Interviewer: What is the target, and where does the binder sit?

Designer: It is a 2OG-Fe(II) oxygenase from an unclassified Mesorhizobium. The site spans several strands, a helix near the N-terminus and neighbouring loops, and a 64-residue minibinder lays its own strands against it. Every structure and binding outcome here is a prediction, with no experimental measurement behind it.

Interviewer: The target sequence is: MARQKAALERHFGRLLGQVEEPQFLHYREGDFFVPHQDGNTPLIHDESRFRKISAVIFLNRQSDNPSPESYAGGSLVLHGPYSGPDLRVAMPALPGSLVAFRSETTHEVTPVTRNERFTIVSWYRGT

The starting binder, our first parent, is: MSRVELDIFAVNFLEPDEELEVDAPVVPVRGGAGASPSSSLRARLRLRLTPDRLVLEADYRDAR

Predicted starting complex, target first:
């Protein structure tokens, strides 16, 4: 969302351009996202290459305690640069919170093991 | 010694009792880098953060 742009610029120490239209992402049980980067790497050749900051807003609760609204698994795990030893930092998925990272960061979403996972994702491009 | 830095920003996006509306394309994730553009659905999302959960109401519609 655009309202976080100034805070992101301060944290990451760079000016940011236009924010992409957000996407409402839906994972069903068994769905996952393999390790990848969102942009800003030599490995990406399409329009996504201009992405500089990735932002994820968590909607429903991640919990091992079953409830109608929560899901299990489906952790956002950040690995860091795509070379070298695996770093695995699982991000807390608090409802209504936003987590942002540099788009060239390798990351994955582990398989959802119970219920469904909902997030809103967007990207900030460079200027 | 080489250094590996993982630069992360985290914040409470919604304020307590804030209501927010977002209109966005629905993207089903099916085991890879974004599903093929097979979905034409959009959702109007109404989000409200309560002390114990986020209330999500979604009104789906076909964009075509």
């Amino acid at each position: 969302m655009a309202r976080q742009k100034a805070a992101l610029e301060r944290h990451f120490g760079r000016l940011l351009g236009q924010v992409e239209e957000p996407q409402f992402l839906h994972y069903r049980e068994g769905d996952f996202f393999v390790p990848h980067q969102d942009g800003n790497t030599p490995l990406i050749h399409d329009e996504s290459r201009f992405r500089k900051i990735s932002a994820v807003i968590f909607l429903n609760r991640q919990s091992d305690n079953p409830s109608p609204e929560s899901y299990a698994g489906g952790s956002l795990v950040l690995h860091g640069p795509y070379s070298g030893p695996d770093l695995r930092v699982a991000m807390p998925a608090l409802p209504g919170s936003l987590v942002a990272f540099r788009s060239e960061t390798t990351h994955e979403v582990t398989p959802v093991t119970r219920n469904e996972r909902f997030t809103i994702v967007s990207w900030y491009r460079g200027t | 010694m080489s250094r590996v830095e993982l630069d992360i920003f985290a914040v409470n996006f919604l304020e307590p009792d804030e209501e927010l509306e977002v209109d966005a394309p629905v993207v089903p994730v099916r085991g890879g880098a974004g599903a093929s553009p097979s979905s034409s659905l959009r959702a109007r999302l109404r989000l409200r953060l309560t002390p114990d959960r986020l209330v999500l109401e979604a009104d789906y519609r076909d964009a075509r």

Each variant is compared with the parent, the best design so far. What are F9L and Y60E together likely to do to binding?

Designer: Likely diminish it. In the parent, binder F9 nestles among target A7, L8, H11, F12, L98 and A100, while binder Y60 rests on target F24. The variant cannot be placed reliably, so its contacts are unknown. Removing both rings may cost hydrophobic packing, but neither change can be blamed alone.

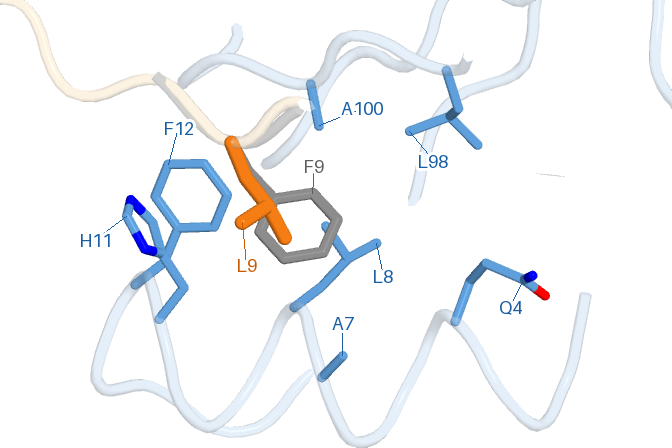
F9L, with the old side chain gray, the new one orange and target residues including L8, H11 and F12 blue. In every panel, a dashed line is a polar contact in that particular model; some don't hold up in repeat predictions, and the text doesn't count them.

Interviewer: Suppose P28T and G31R are introduced. What happens to binding?

Designer: Probably little at all, and the parent stays. Binder position 28 only grazes target H26 either way. Binder G31 makes a backbone hydrogen bond with target F32; arginine instead lies against target G30 and F32 and bonds through its backbone to D31. Meanwhile, binder R30 loses contact with target H26 and R28, so gains and losses may cancel.

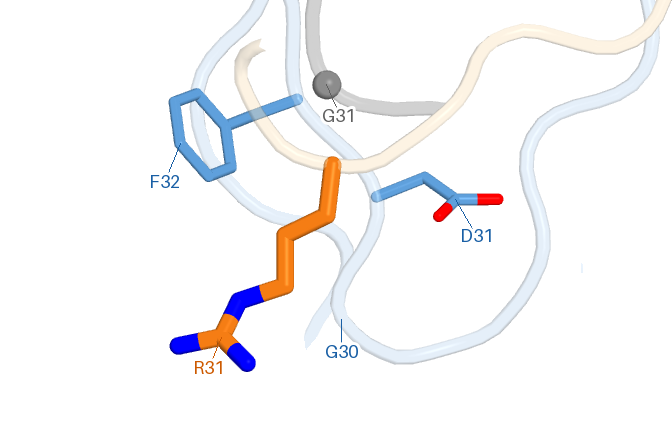
G31R beside target G30, D31 and F32.

Interviewer: Does V4R retain, exceed or fall short of the parent's binding?

Designer: It is predicted to exceed it, and becomes the parent. The valine, in a binder loop, touches target P81, whereas the arginine has no lasting partner on the target. The contacts don't explain this gain.

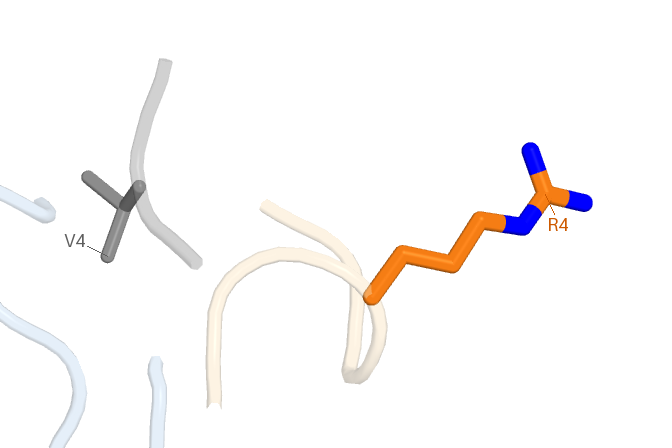
V4R, with the old binder laid onto the new pose and no target residue close enough to draw.

Interviewer: Pick the word for F13L's binding: stronger or weaker?

Designer: Weaker, by prediction, so phenylalanine stays. From its loop, binder F13 reaches target M1, R3, Q4, I57 and L98. Leucine keeps the last three and the backbone bond with target G96, but loses M1 and R3, including a hydrogen bond to R3. Binder L56 also leaves target F24 and F118. The smaller side chain seems to fill this patch less fully.

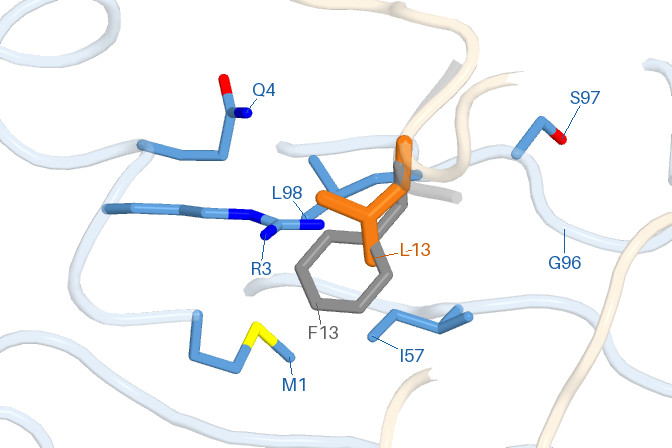
F13L among target M1, R3, Q4, I57 and L98.

Interviewer: I'm thinking about D17G. Worth it?

Designer: Not for binding; no difference is expected, and the parent stays. Position 17 lies in the binder's second strand, and neither aspartate nor glycine steadily engages the target, which may be why the side chain is dispensable.

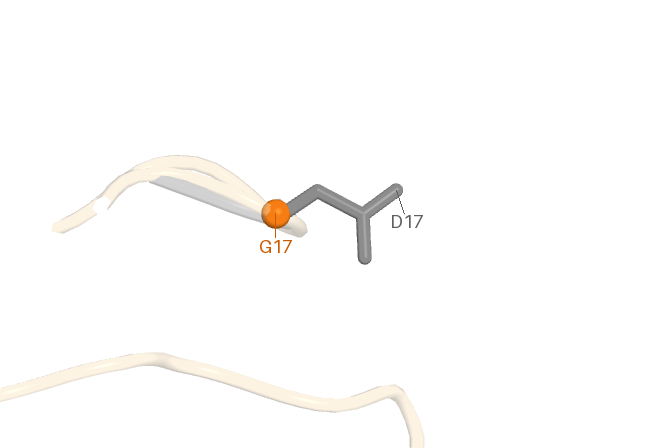
D17G, with no target residue close enough to draw.

Interviewer: If V55E and D59E go in, is the complex more or less stable?

Designer: More stable in the prediction, and both carry forward. They sit in the binder's fourth strand, with no persistent target contact before or after. One adds a negative charge and the other lengthens an acidic side chain, but the interface offers no explanation.

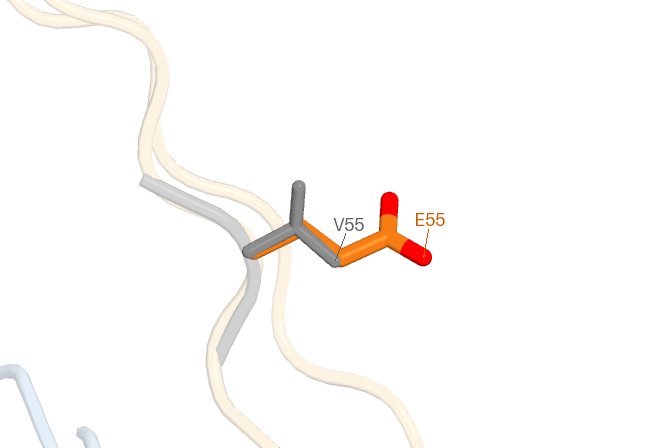
V55E, with no target residue near enough to show.

Interviewer: What are L20S and G34P likely to do to binding?

Designer: Likely enhance it, making this the new parent. Binder position 20, in the second strand, has no steady partner either way. In the following loop, glycine only brushes target F33, while proline settles against it. Binder V22 and A24 gain target P22, though binder F9 and F13 shed some packing. Proline may stiffen the loop and offer the aromatic ring a nonpolar surface, but its effect can't be separated from the serine's.

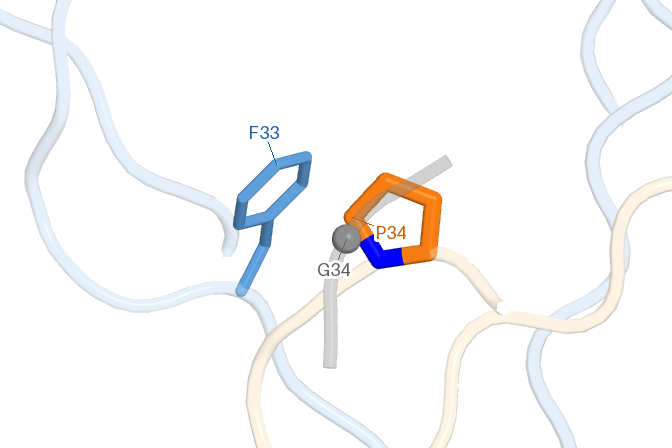
G34P beside target F33.

Interviewer: Suppose V11A and F13L come in together. What happens to binding?

Designer: It probably weakens, so neither is kept. In the binder's first strand, alanine preserves valine's backbone bond with target L98 but loses the packing there. Binder L13 keeps target I57 and picks up Q4, yet gives up M1 and L98. The backbone bonds at both positions survive, which suggests that side-chain bulk matters too.

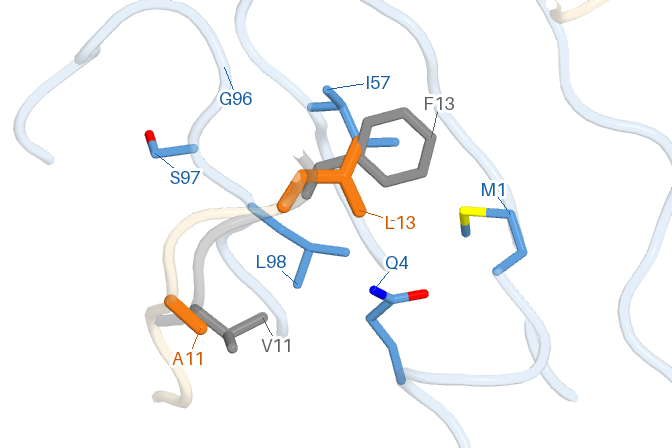
F13L and V11A with target M1, Q4, I57 and L98.

Interviewer: Does the variant with L45M and L47V match the parent's binding, exceed it or fall short?

Designer: It is predicted to fall far short, and is dropped. In the binder's third strand, L45 touches target F24 and I120, and L47 touches target L59. Methionine keeps F24 but trades I120 for L59, which the shorter valine scarcely reaches. Binder Y60 also loses target F24. Both replacements are hydrophobic, so this surface appears sensitive to shape.

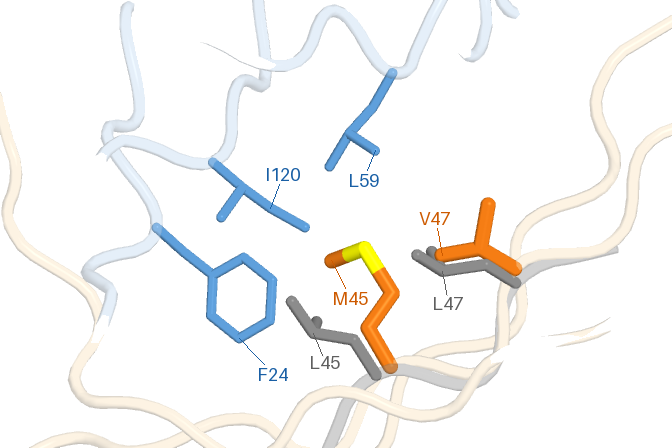
L45M and L47V with target F24, L59 and I120.

Interviewer: A24K with P25K: stronger or weaker?

Designer: Much weaker, as modelled, and the parent stands. In the binder's second strand, A24 lies against target P22 and Q23, while P25 meets target E21 and pairs its backbone with F24. The variant has no dependable placement. Two long, charged side chains may disrupt this close strand pairing, even with an acidic residue nearby.

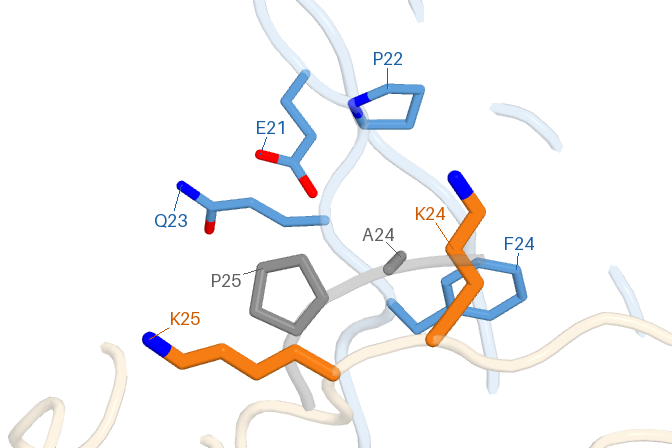
A24K and P25K with target E21, P22, Q23 and F24.

Interviewer: Are L54Q and Y60E worth making?

Designer: Probably not; binding is predicted to fall sharply. In the binder's fourth strand, L54 covers target L59 and P95, and Y60 meets target F24. How the variant sits is uncertain, but polar replacements plausibly suit these nonpolar partners poorly. Y60E again comes with another change, so its own cost is unknown.

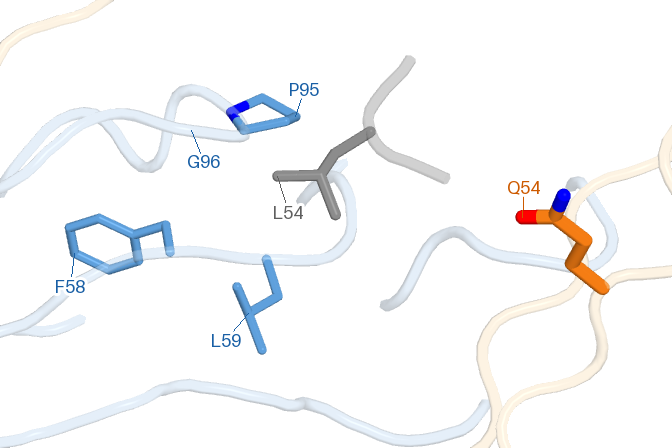
L54Q near target F58, L59, P95 and G96, with the variant laid onto the earlier design's pose.

Interviewer: With D17G, V29I and L49K, is the complex more or less stable?

Designer: More stable, as computed, and all three enter the parent. Binder I29, in the second strand, keeps valine's packing with target L25, Y27 and F33 and its backbone bond with H26. Binder G17 still lacks a steady partner, and position 49, in the third strand, still just skims target P95. Elsewhere, binder F13 regains target Q4 and binder L54 gains target G96. Isoleucine may fill its space better, but only D17G has a variant to itself, and that is neutral in an earlier parent.

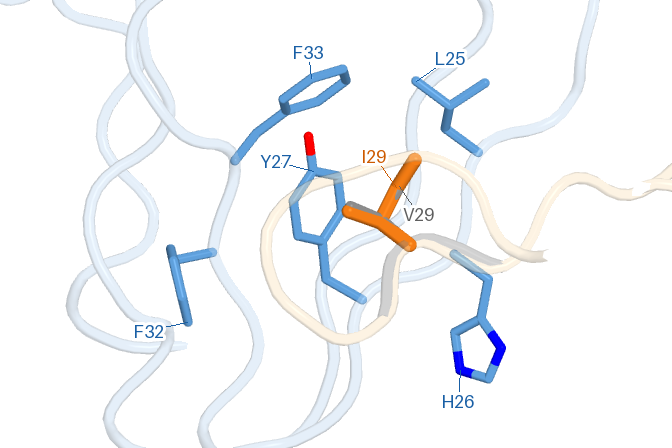
V29I with target L25, H26, Y27, F32 and F33.

Interviewer: What are L14K and E18Q likely to do to binding?

Designer: Likely diminish it greatly, so both are left out. Binder L14, in a loop, shares a backbone bond with target G96, and binder E18, in the second strand, forms a salt bridge with target R3. No trustworthy arrangement emerges for the variant. Glutamine cannot form that bridge and lysine adds positive charge nearby, so either could disfavor the approach to R3.

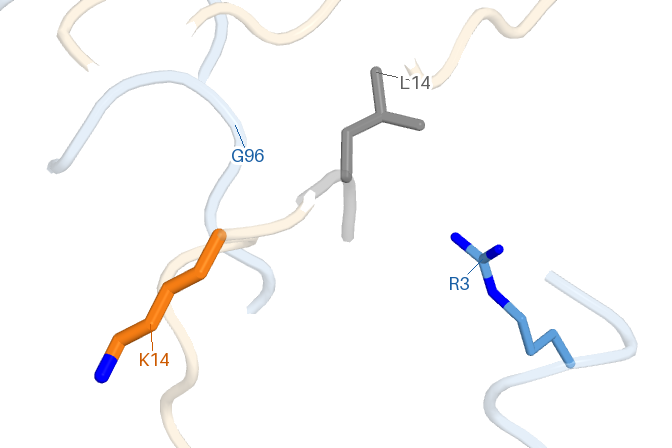
L14K near target R3 and G96, with the variant laid onto the earlier design's pose.

Interviewer: Suppose L6I is introduced. What happens to binding?

Designer: Probably very little, and leucine stays. This binder loop residue touches target L78, H79 and V89. Isoleucine keeps those and adds target G80 and L87, so touching more residues need not improve predicted binding.

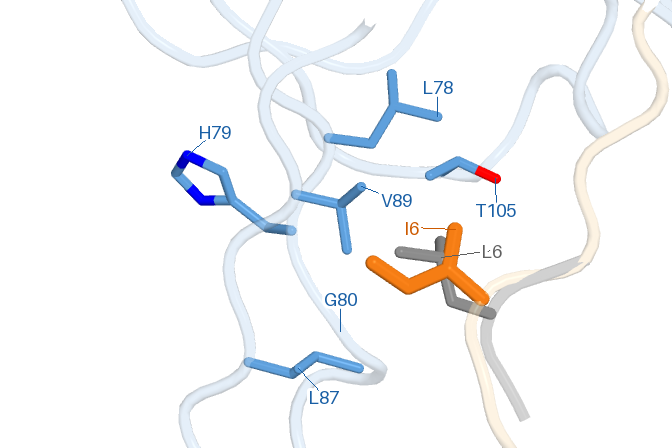
L6I among target L78, H79, G80, L87 and V89.

Interviewer: Does R4K retain, exceed or fall short of the parent's binding?

Designer: It is expected to retain it, leaving the parent as it is. Binder R4 now grazes target P81, and lysine makes no regular contact. Both are long and positively charged, which may make them interchangeable here.

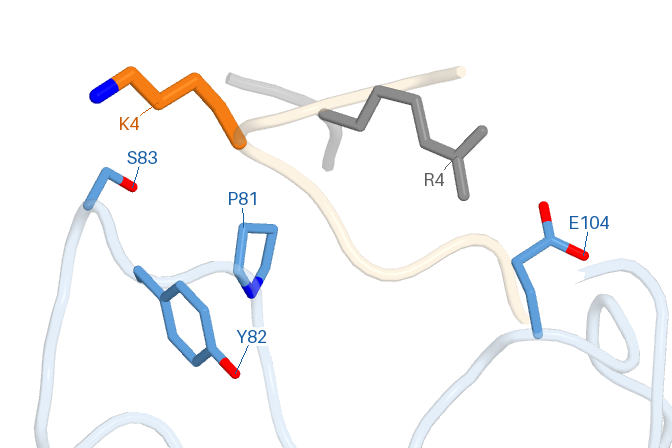
R4K near target P81, Y82, S83 and E104.

Interviewer: R4E, I8V and I29Y together: stronger or weaker?

Designer: Far weaker, by prediction, so none carries forward. Binder E4 reverses the charge and has no steady partner. In the same loop, V8 keeps target L78 and M91 but loses isoleucine's backbone bond to H11. Binder Y29 keeps target Y27 but leaves L25 and F33 for D31 and F32, bonding to F32's backbone and losing the pairing with H26. Tyrosine may be too bulky there, though any of the three could contribute.

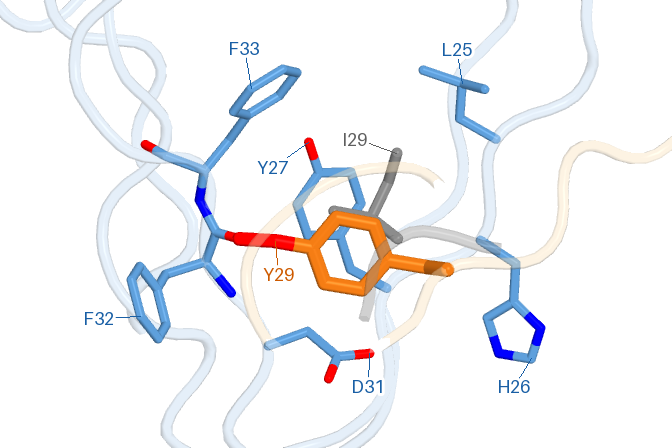
I29Y with target L25, H26, Y27, D31, F32 and F33.

Interviewer: What about F9N? Worth it?

Designer: Probably not; binding is predicted to fall. In the binder's first strand, asparagine keeps the backbone bond with target A100 and still touches L8, H11 and F12, but loses A7. A small polar amide is presumably a poor substitute for an aromatic ring against this largely nonpolar helix face.

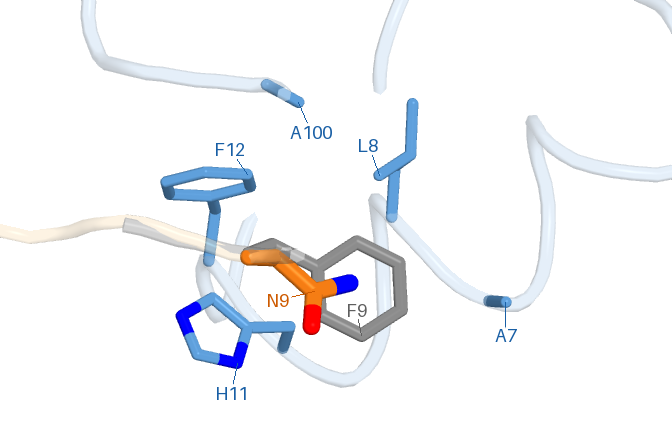
F9N with target A7, L8, H11, F12 and A100.

Interviewer: If R4H, F9P and L45R go in, is the complex more or less stable?

Designer: Much less stable in the prediction, and the parent stays. The variant's position is too uncertain to read contacts from. Binder R4 has only a glancing contact with target P81 to lose. Proline, however, lacks both F9's aromatic ring and a backbone NH, which may spoil pairing with target A100, and arginine puts a charge where binder L45 meets target F24 and I120. Their separate effects are unknown.

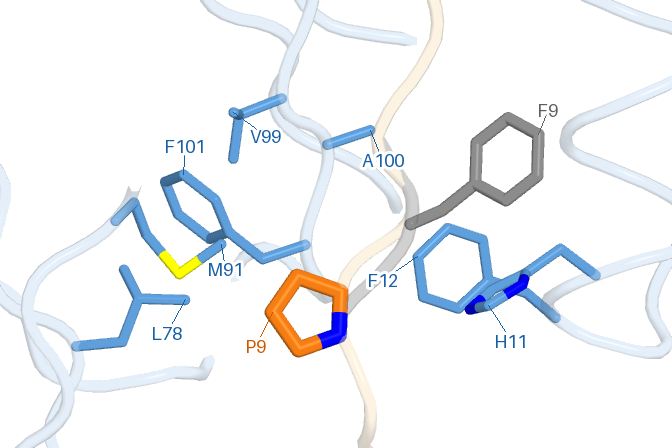
F9P with target residues including H11, F12, V99 and A100.

Interviewer: Which design comes out best overall?

Designer: The one carrying V4R, D17G, L20S, V29I, G34P, L49K, V55E and D59E. It is predicted to bind far better than the start, with a confidently modelled interface.

Its sequence is: MSRRELDIFAVNFLEPGEESEVDAPVVPIRGGAPASPSSSLRARLRLRKTPDRLELEAEYRDAR

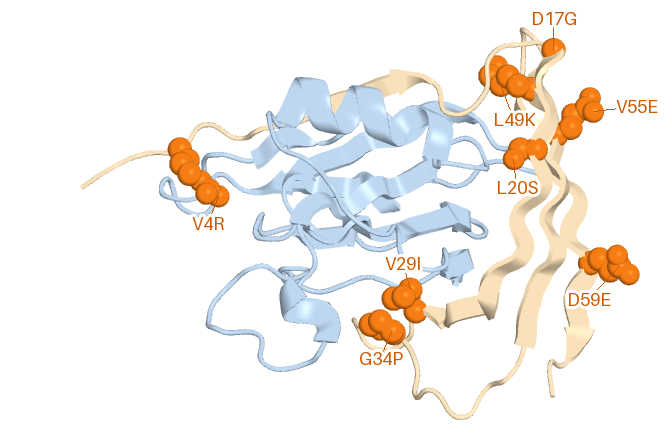
The whole final complex, with the target pale blue, the binder pale orange and side chains that differ from the start as orange spheres.

Interviewer: So what does this target want from a binder?

Designer: The predictions favor backbone pairing supported by well-fitted hydrophobic side chains. Binder F9, V11, F13 and L14 bond along target A100, L98 and G96, while binder P25, V27 and I29 pair with target F24 and H26. The clearest preferences, from single changes, are for phenylalanine at binder positions 9 and 13. Position 6 accepts leucine or isoleucine, and position 4 does well with arginine or lysine, for reasons the contacts leave open.

Grouped changes point more tentatively to binder valine at 11, isoleucine at 29, proline at 34, and leucines at 45, 47 and 54 over the target's F24, L59 and I120 surface. They also favor keeping binder Y60 against target F24 and binder E18 opposite target R3. The predictions argue against lysines at binder positions 24 and 25, a bulky ring at 29, and polar or smaller side chains where those phenylalanines and the three leucines meet the target.